The target is ClpS, the bacterial adapter protein of the ATP-dependent Clp protease, and the starting design is a helical minibinder of 76 residues. Nothing here was measured in a lab: the structures and the effects of all mutations are computed predictions.

Target sequence: MAESPTPVATPLTTETPSTSAGDGLEARVIVYNCDCHTYQQVIGLFCECIPGMTASRAFELAWKIDHHGEAVVFTGAWKQAEEIAGKLGNGGLRVAIQ

Starting design: SNMKKDLIEFLKNPENFEDFLKAVLEMEDEEAILFFEEVIEEMEKRGLIDELLKDEKIKELYEKLRKKFEEIKAQQ

Modelled complex:
């Protein structure tokens, strides 16, 4: 049985559900592997765009994306997660918020 | 992946290599640490390490990292 993988079609639109999981509770910013960036580019974006990012953590996250296909790069408030995801997306990374 | 091919070119730069060694020394994920050990071993096979190790600070970090690699493997 081929259950369609249900990644909710990622809305590029910014419609704001003002409730649910976004009530000031934790949000997760996820970055996906796209084979279009080098370690240097990914690490640079993480250090520039994510508050508190260290080089050690950035290398580890880049490794996870490279080998696992994705990694959670930030967990925190929804407003901050949206800002971070926007910056990472402007850098060309494939990003989602959960 | 393409990210791995570019990593060795990035690490040929002594400043980048030094930062990389510091990063791996602080790393906690053993699978990631062992992957980066493999990257260093590949650089050794290509003859890229000897010039980098002329810098005394880099050499000290490298020796500390070799010890970390041995400790992880001993726990296997």
């Amino acid at each position: 049985m081929a259950e369609s993988p249900t990644p909710v079609a990622t809305p590029l639109t910014t419609e704001t559900p003002s409730t649910s999981a976004g009530d000031g509770l934790e949000a997760r910013v996820i970055v996906y592997n796209c084979d279009c960036h080098t370690y240097q580019q990914v690490i640079g974006l993480f250090c520039e765009c994510i508050p508190g990012m260290t080089a050690s953590r950035a290398f580890e996250l880049a490794w996870k994306i490279d080998h696992h296909g994705e990694a959670v790069v930030f967990t925190g408030a929804w407003k901050q997660a949206e800002e971070i995801a926007g910056k990472l997306g402007n850098g060309g990374l494939r990003v989602a918020i959960q | 992946s393409n990210m791995k091919k570019d990593l060795i070119e990035f690490l040929k730069n002594p400043e980048n290599f030094e930062d990389f060694l510091k990063a791996v020394l602080e790393m906690e994920d053993e699978e990631a640490i062992l992957f980066f050990e493999e990257v260093i071993e590949e650089m050794e096979k290509r003859g890229l390490i000897d010039e980098l190790l002329k810098d005394e600070k880099i050499k000290e970090l490298y020796e500390k990292l070799r010890k970390k690699f041995e400790e992880i493997k001993a726990q296997q």

The binder lies against a mostly helical face of ClpS. Its Met3, Leu7 and Phe10 meet the target's Tyr39 and Gln40, its second helix covers the target's Ser56 and Phe59, and its third gathers around the target's Trp63. Each variant mutates the working design, the best binder so far.

## Variant 1: three interface positions

Phe10→Ala, Glu31→Tyr and Phe36→Ile replace residues touching the target's Gln40, Trp63 and Tyr39/Phe59/Trp63, respectively. Is this a stronger binder than the starting design, or a weaker one?

Prediction: Much weaker. No reliable pose emerges. Removing two aromatic rings may hollow out the interface, though Tyr31 could also be responsible.

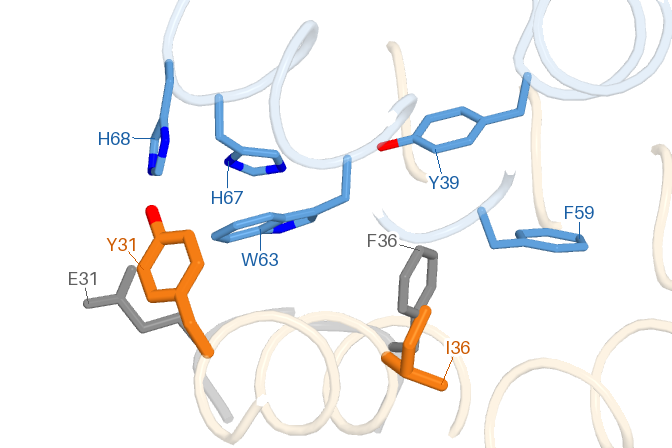
Phe36→Ile and Glu31→Tyr, laid onto the earlier pose near target Tyr39, Phe59 and Trp63, with old side chains gray, new ones orange and target residues blue. In every panel, a dashed line is a polar contact in that particular model; the description keeps to bonds found in a majority of the models.

## Variant 2: the second helix

Asp19→Tyr changes a residue with no steady target contact, and Glu26→Asn one that grazes the target's Ser56. Do they weaken binding?

Prediction: No, they strengthen it, and this becomes the working design. Tyr19 packs against the target's Ala55 and Phe59, while Asn26 still only grazes Ser56. An aromatic ring probably suits that nonpolar patch better than a carboxylate.

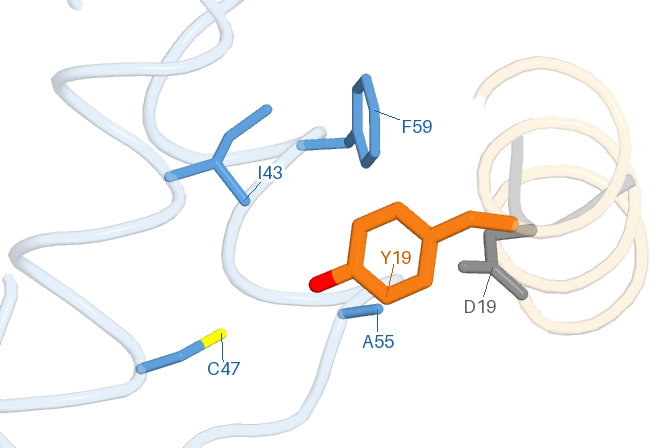
Asp19→Tyr beside target Ala55 and Phe59.

## Variant 3: three charged residues

Lys4→Arg, Glu15→Gln and Lys22→Glu all alter residues without a lasting hold on ClpS. Do they improve binding, or are they a liability?

Prediction: They improve it, and all three carry forward. Arg4 forms a salt bridge with the target's Asp66 and a hydrogen bond to its His67, plausibly helped by arginine's broad charged tip. The other two stay off the interface. Nearby, binder Ser1 hydrogen bonds to target Asn33, and binder Met3 gains a backbone hydrogen bond with target Tyr39.

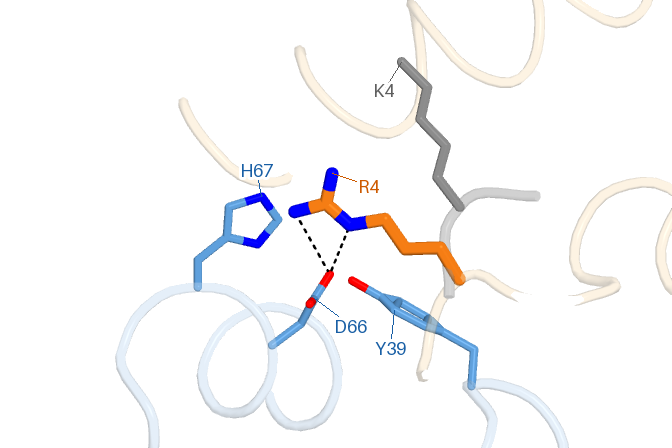
Lys4→Arg beside target Asp66 and His67.

## Variant 4: positions 4, 19, 26 and 33

Arg4→Ala and Tyr19→Glu replace the partners of target Asp66/His67 and Ala55/Phe59. Asn26→Glu, at the rim, and Ile33→Leu, off the interface, accompany them. Is binding impaired?

Prediction: Yes. Ala4 touches only the target's Tyr39, and Glu19 keeps Ala55 but loses Phe59. The missing salt bridge and aromatic packing probably both matter.

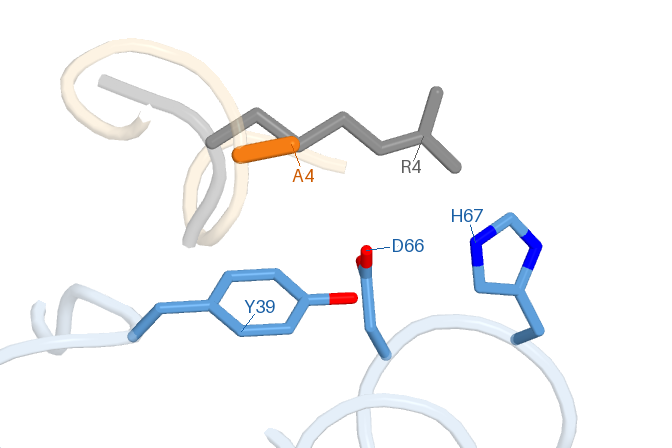
Arg4→Ala near target Tyr39, Asp66 and His67.

## Variant 5: positions 10, 19, 32 and 61

Phe10→Leu, Tyr19→Asp and Ala32→Gly change contacts with the target's Gln40, Ala55/Phe59 and Trp63, while Leu61→Ile lies off the interface. How would you describe the impact on binding?

Prediction: Strongly negative. Leu10 reaches Gln40 and Phe59, but Asp19 and Gly32 hardly reach ClpS. Lost nonpolar packing is a likely cause, and glycine may also loosen the helix.

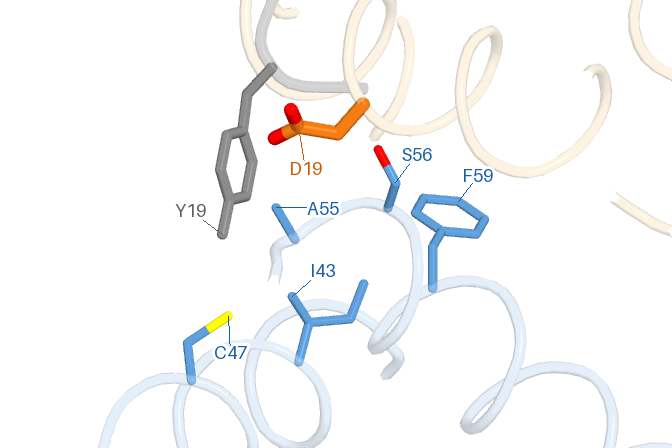
Tyr19→Asp near target Ala55 and Phe59.

## Variant 6: two smaller side chains

Phe10→Leu and Glu31→Asp trim residues resting on the target's Gln40 and Trp63. Which binds more strongly, this variant or the working design?

Prediction: The working design. Both new residues keep their partners. Binder Ser1 loses its hydrogen bond to target Asn33, but the contacts offer no clear explanation.

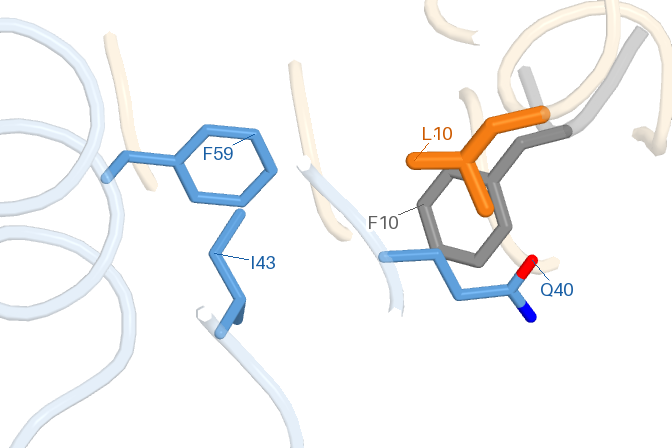
Phe10→Leu near target Gln40, Ile43 and Phe59.

## Variant 7: two leucines

Phe10→Leu, at the target's Gln40, now comes with Ile49→Leu, away from the interface. Is the result a stronger binder or a weaker one?

Prediction: Weaker. Leu10 still touches Gln40, but binder Ser1 and Met3 lose their hydrogen bonds to ClpS. Leucine may support this pose less well than phenylalanine, though its effect is not isolated.

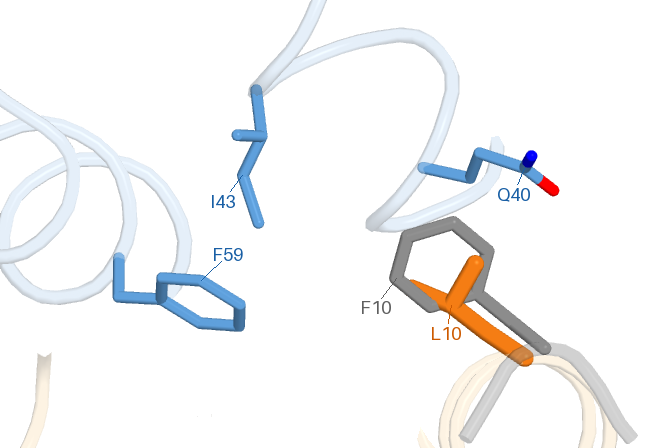
Phe10→Leu beside target Gln40 and Phe59.

## Variant 8: positions 27 and 31

Met27→His replaces a residue lying against the target's Phe59 and Glu60, and Glu31→Tyr one against its Trp63. Does this weaken binding?

Prediction: Yes, greatly, and no dependable pose is found. Both variants carrying Tyr31 have ended this way, so its bulk is suspect, but losing the flexible, nonpolar methionine could also matter.

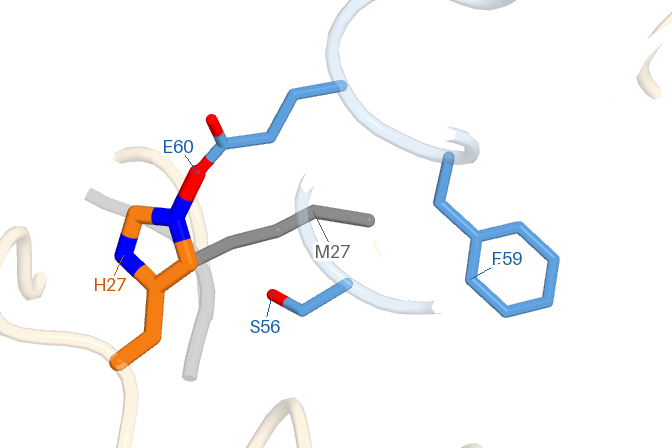
Met27→His near target Ser56, Phe59 and Glu60.

## Variant 9: positions 1, 4, 10 and 35

Ser1→Lys and Arg4→Met replace polar links to the target's Asn33 and Asp66/His67. Phe10→Tyr and Phe35→Met alter packing on its Gln40 and Trp63/His67. Is this an improvement or a liability?

Prediction: A serious liability. The pose shifts. Tyr10 adds the target's Tyr39 and Ile43 and Met35 keeps its partners, but the polar links disappear and binder Tyr19 leaves target Phe59. The new packing apparently cannot compensate.

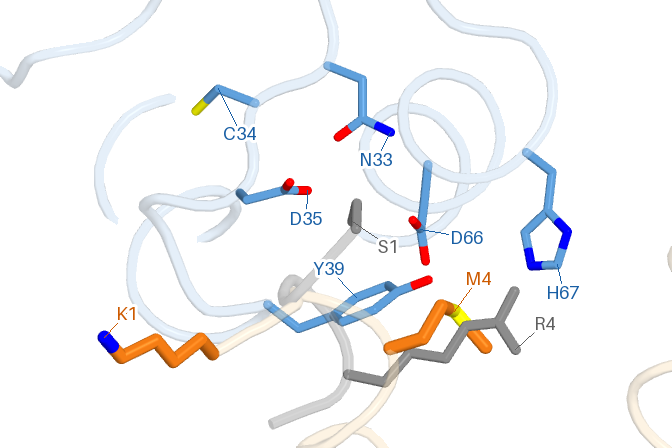
Arg4→Met and Ser1→Lys near target Asn33, Asp35 and Asp66.

## Variant 10: neighbors on the third helix

Glu31→Asp and Ala32→Gly shorten two residues that lean on the target's Trp63. Do they impair binding?

Prediction: Yes, severely. Both now only brush Trp63. Asp31 kept that contact in variant 6, so glycine is the likelier problem, perhaps because it removes a methyl group from the ring and makes the helix more flexible.

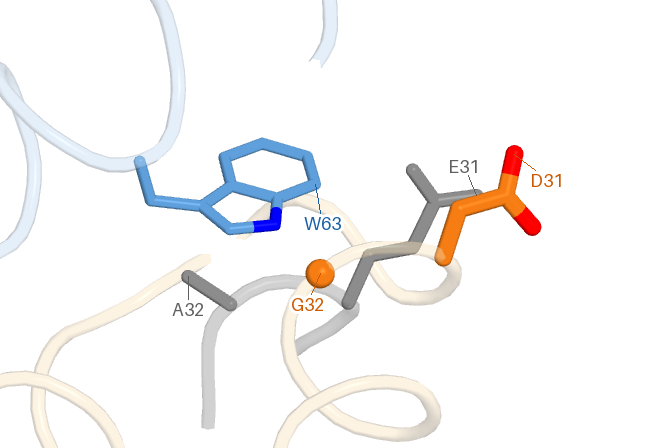
Glu31→Asp and Ala32→Gly beside target Trp63.

## Variant 11: two rings

Arg4→Tyr changes the partner of target Asp66 and His67, and Phe20→His a residue packed against target Phe59. What is the impact on binding?

Prediction: Very negative. Tyr4 hydrogen bonds to His67 but cannot form the salt bridge. His20 still meets Phe59, though its polar ring probably suits that surface less well.

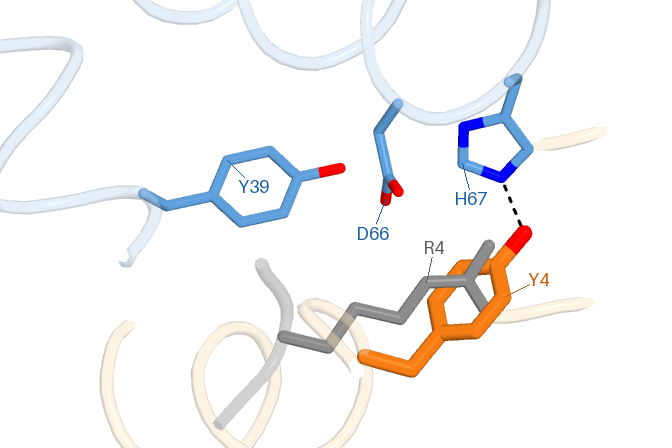
Arg4→Tyr beside target Asp66 and His67.

## Variant 12: positions 3 and 26

Met3→Phe replaces a residue nestled among the target's Tyr39, Val42, Ala62, Ile65 and Asp66, and Asn26→Asp one skimming its Ser56. Does the variant or the working design bind more strongly?

Prediction: The working design, by far. Asp26 gains a hydrogen bond with Ser56, but Phe3 touches only Tyr39 and Asp66, and binder Arg4 loses its salt bridge. A rigid ring seems unable to follow methionine into this pocket.

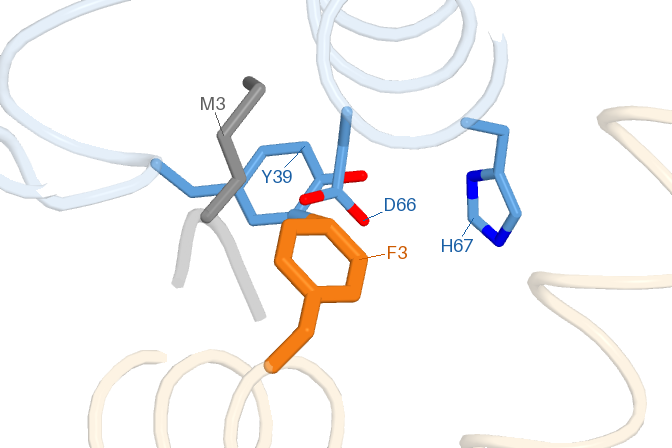
Met3→Phe near target Tyr39 and Asp66, with the old binder laid onto the new pose.

## Variant 13: positions 10, 13 and 31

Phe10→Leu and Glu31→Asp, at the target's Gln40 and Trp63, are joined by Asn13→Asp in a loop clear of ClpS. Stronger binder or weaker?

Prediction: Weaker. The contacts largely repeat variant 6 and again explain little. Asp13 finds no partner.

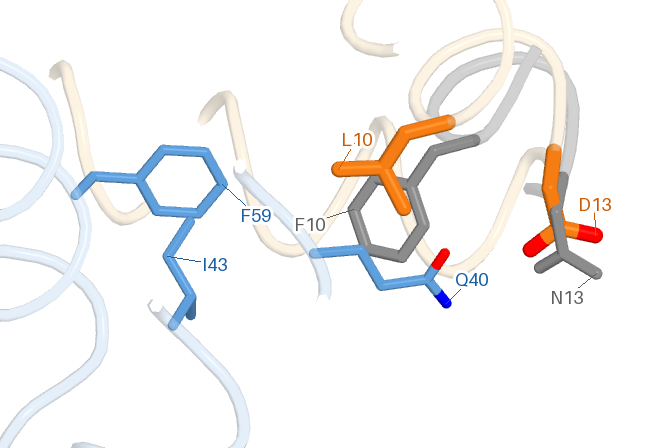
Phe10→Leu and Asn13→Asp, with target Gln40, Ile43 and Phe59.

## Variant 14: positions 10 and 34

Phe10→Leu, at the target's Gln40, is paired with Leu34→Glu, where the leucine makes no steady target contact. Does this make a weaker binder?

Prediction: No, a stronger one, and it becomes the working design. The pose shifts: Leu10 touches the target's Tyr39, Gln40 and Phe59, and Glu34 reaches its Trp63. Binder Asp6 hydrogen bonds to the Tyr39 backbone, while binder Phe20 loses its packing on Phe59. Since Leu10 fared poorly in other combinations, Glu34 may favor a pose in which it fits.

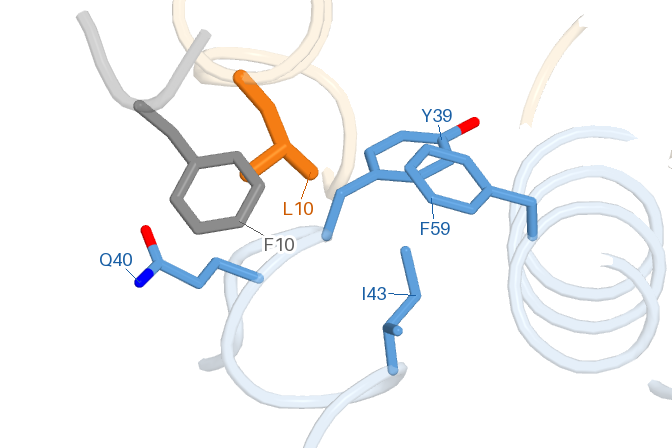
Phe10→Leu among target Tyr39, Gln40 and Phe59.

## Variant 15: positions 11, 31, 35 and 65

Leu11→Val changes a contact with the target's Phe59, Glu31→Asp one with its Trp63 and His68, and Phe35→Tyr another with Trp63. Leu65→Gly is off the interface. Do they help binding or hinder it?

Prediction: They help, and all four are kept. Tyr35 stays on Trp63 and adds a hydrogen bond to the Phe59 backbone. Asp31 preserves its contacts, including a hydrogen bond to His68, while Val11 only skims Phe59. The new hydroxyl is a plausible source of the gain, though it is not tested alone.

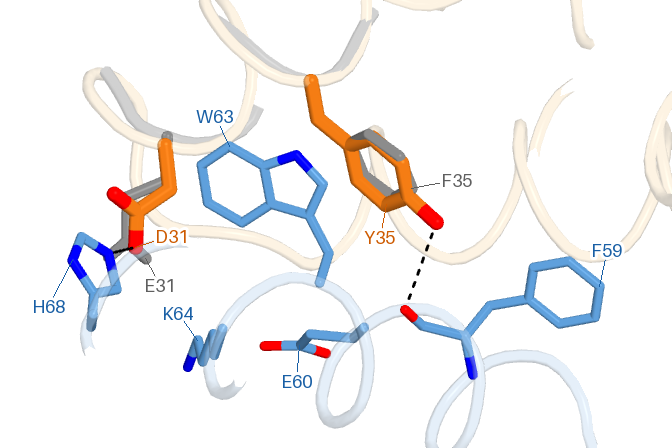
Glu31→Asp and Phe35→Tyr near target Phe59, Trp63 and His68.

## Variant 16: positions 35 and 38

Tyr35→Met replaces the residue bonded to the target's Phe59 backbone, and Glu38→Gln one that hydrogen bonds to its Trp63 and His67. Is binding impaired?

Prediction: Yes, heavily. Met35 packs on Phe59 and Trp63 but loses the backbone bond. Gln38 keeps both its hydrogen bonds, although without a charge. Either loss could explain the drop.

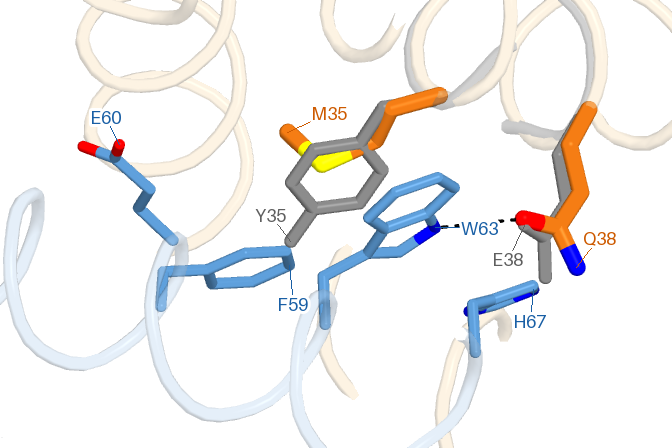
Tyr35→Met and Glu38→Gln near target Phe59, Trp63 and His67.

## Variant 17: positions 20, 23 and 38

Phe20→Leu changes a faint contact with the target's Phe59, Ala23→Ser a contact with its Glu60, and Glu38→Met the hydrogen bonding partner of its Trp63 and His67. How does binding respond?

Prediction: Very negatively. Leu20 and Ser23 keep similar contacts, but Met38 merely rests on His67, and binder Tyr35 loses its bond to the target backbone. Dismantling this polar network probably contributes.

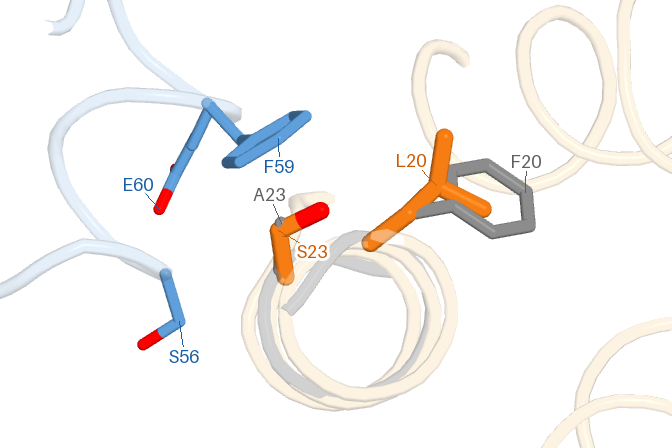
Ala23→Ser and Phe20→Leu near target Phe59 and Glu60, with the old binder laid onto the new pose.

## Variant 18: positions 22 and 38

Glu22→Thr alters a glancing contact with the target's Ser56, and Glu38→Trp replaces the carboxylate bonded to its Trp63 and His67. Which binds more strongly, the variant or the working design?

Prediction: The working design. Thr22 packs on Ser56, and Trp38 spreads over the target's Tyr39, Trp63 and His67, but both hydrogen bonds vanish. Extra surface apparently does not replace them.

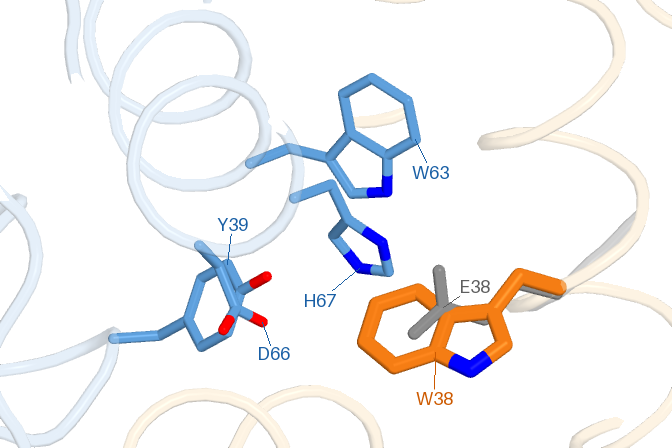
Glu38→Trp among target Tyr39, Trp63 and His67.

## What ClpS wants from a binder

The best design is variant 15, which builds on variants 2, 3 and 14. It has a confidently modelled interface and is predicted to bind far better than the start.

Final design: SNMRKDLIELVKNPQNFEYFLEAVLNMEDEDAIEYFEEVIEEMEKRGLIDELLKDEKIKELYEKGRKKFEEIKAQQ

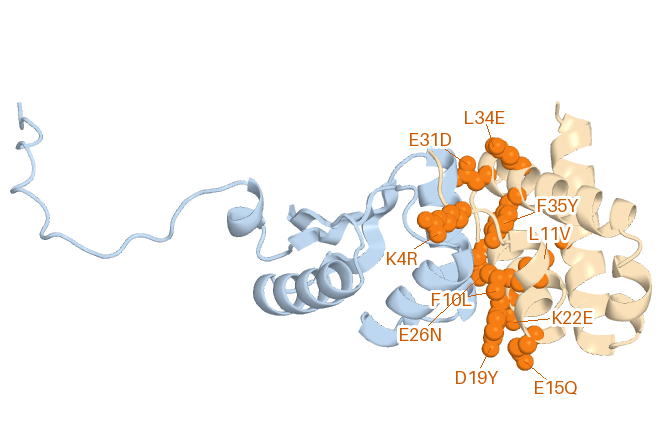
The final complex, with the target pale blue, the binder pale orange and side chains that differ from the start as orange spheres.

The predictions favor nonpolar packing secured by polar contacts. At binder position 3, a flexible methionine fits among the target's Tyr39, Val42 and Ile65. Binder Leu7 and Leu10 cover Tyr39, although Leu10 is favored only alongside Glu34. An aromatic residue at binder position 19 suits the target's Ala55 and Phe59.

Around the target's Trp63, the favored binder residues are a tyrosine at 35 that also bonds to the Phe59 backbone, and acidic side chains at 31, 34 and 38, with Asp31 reaching target His68 and Glu38 bonding to Trp63 and His67. The target's Asp66 appears to welcome a positive charge. Binder Arg4 supplies it in the earlier pose, but Lys5 does so in the final one, where Arg4 holds target His37 backbone to backbone and Asp6 bonds to the backbone of target Tyr39 and Gln40.

The predictions disfavor binders with phenylalanine at 3, an acid at 19, tyrosine at 31, glycine at 32, methionine at 35 or an uncharged residue at 4 or 38. Each was tried alongside other mutations, so these are patterns across combinations, and they may change with the pose.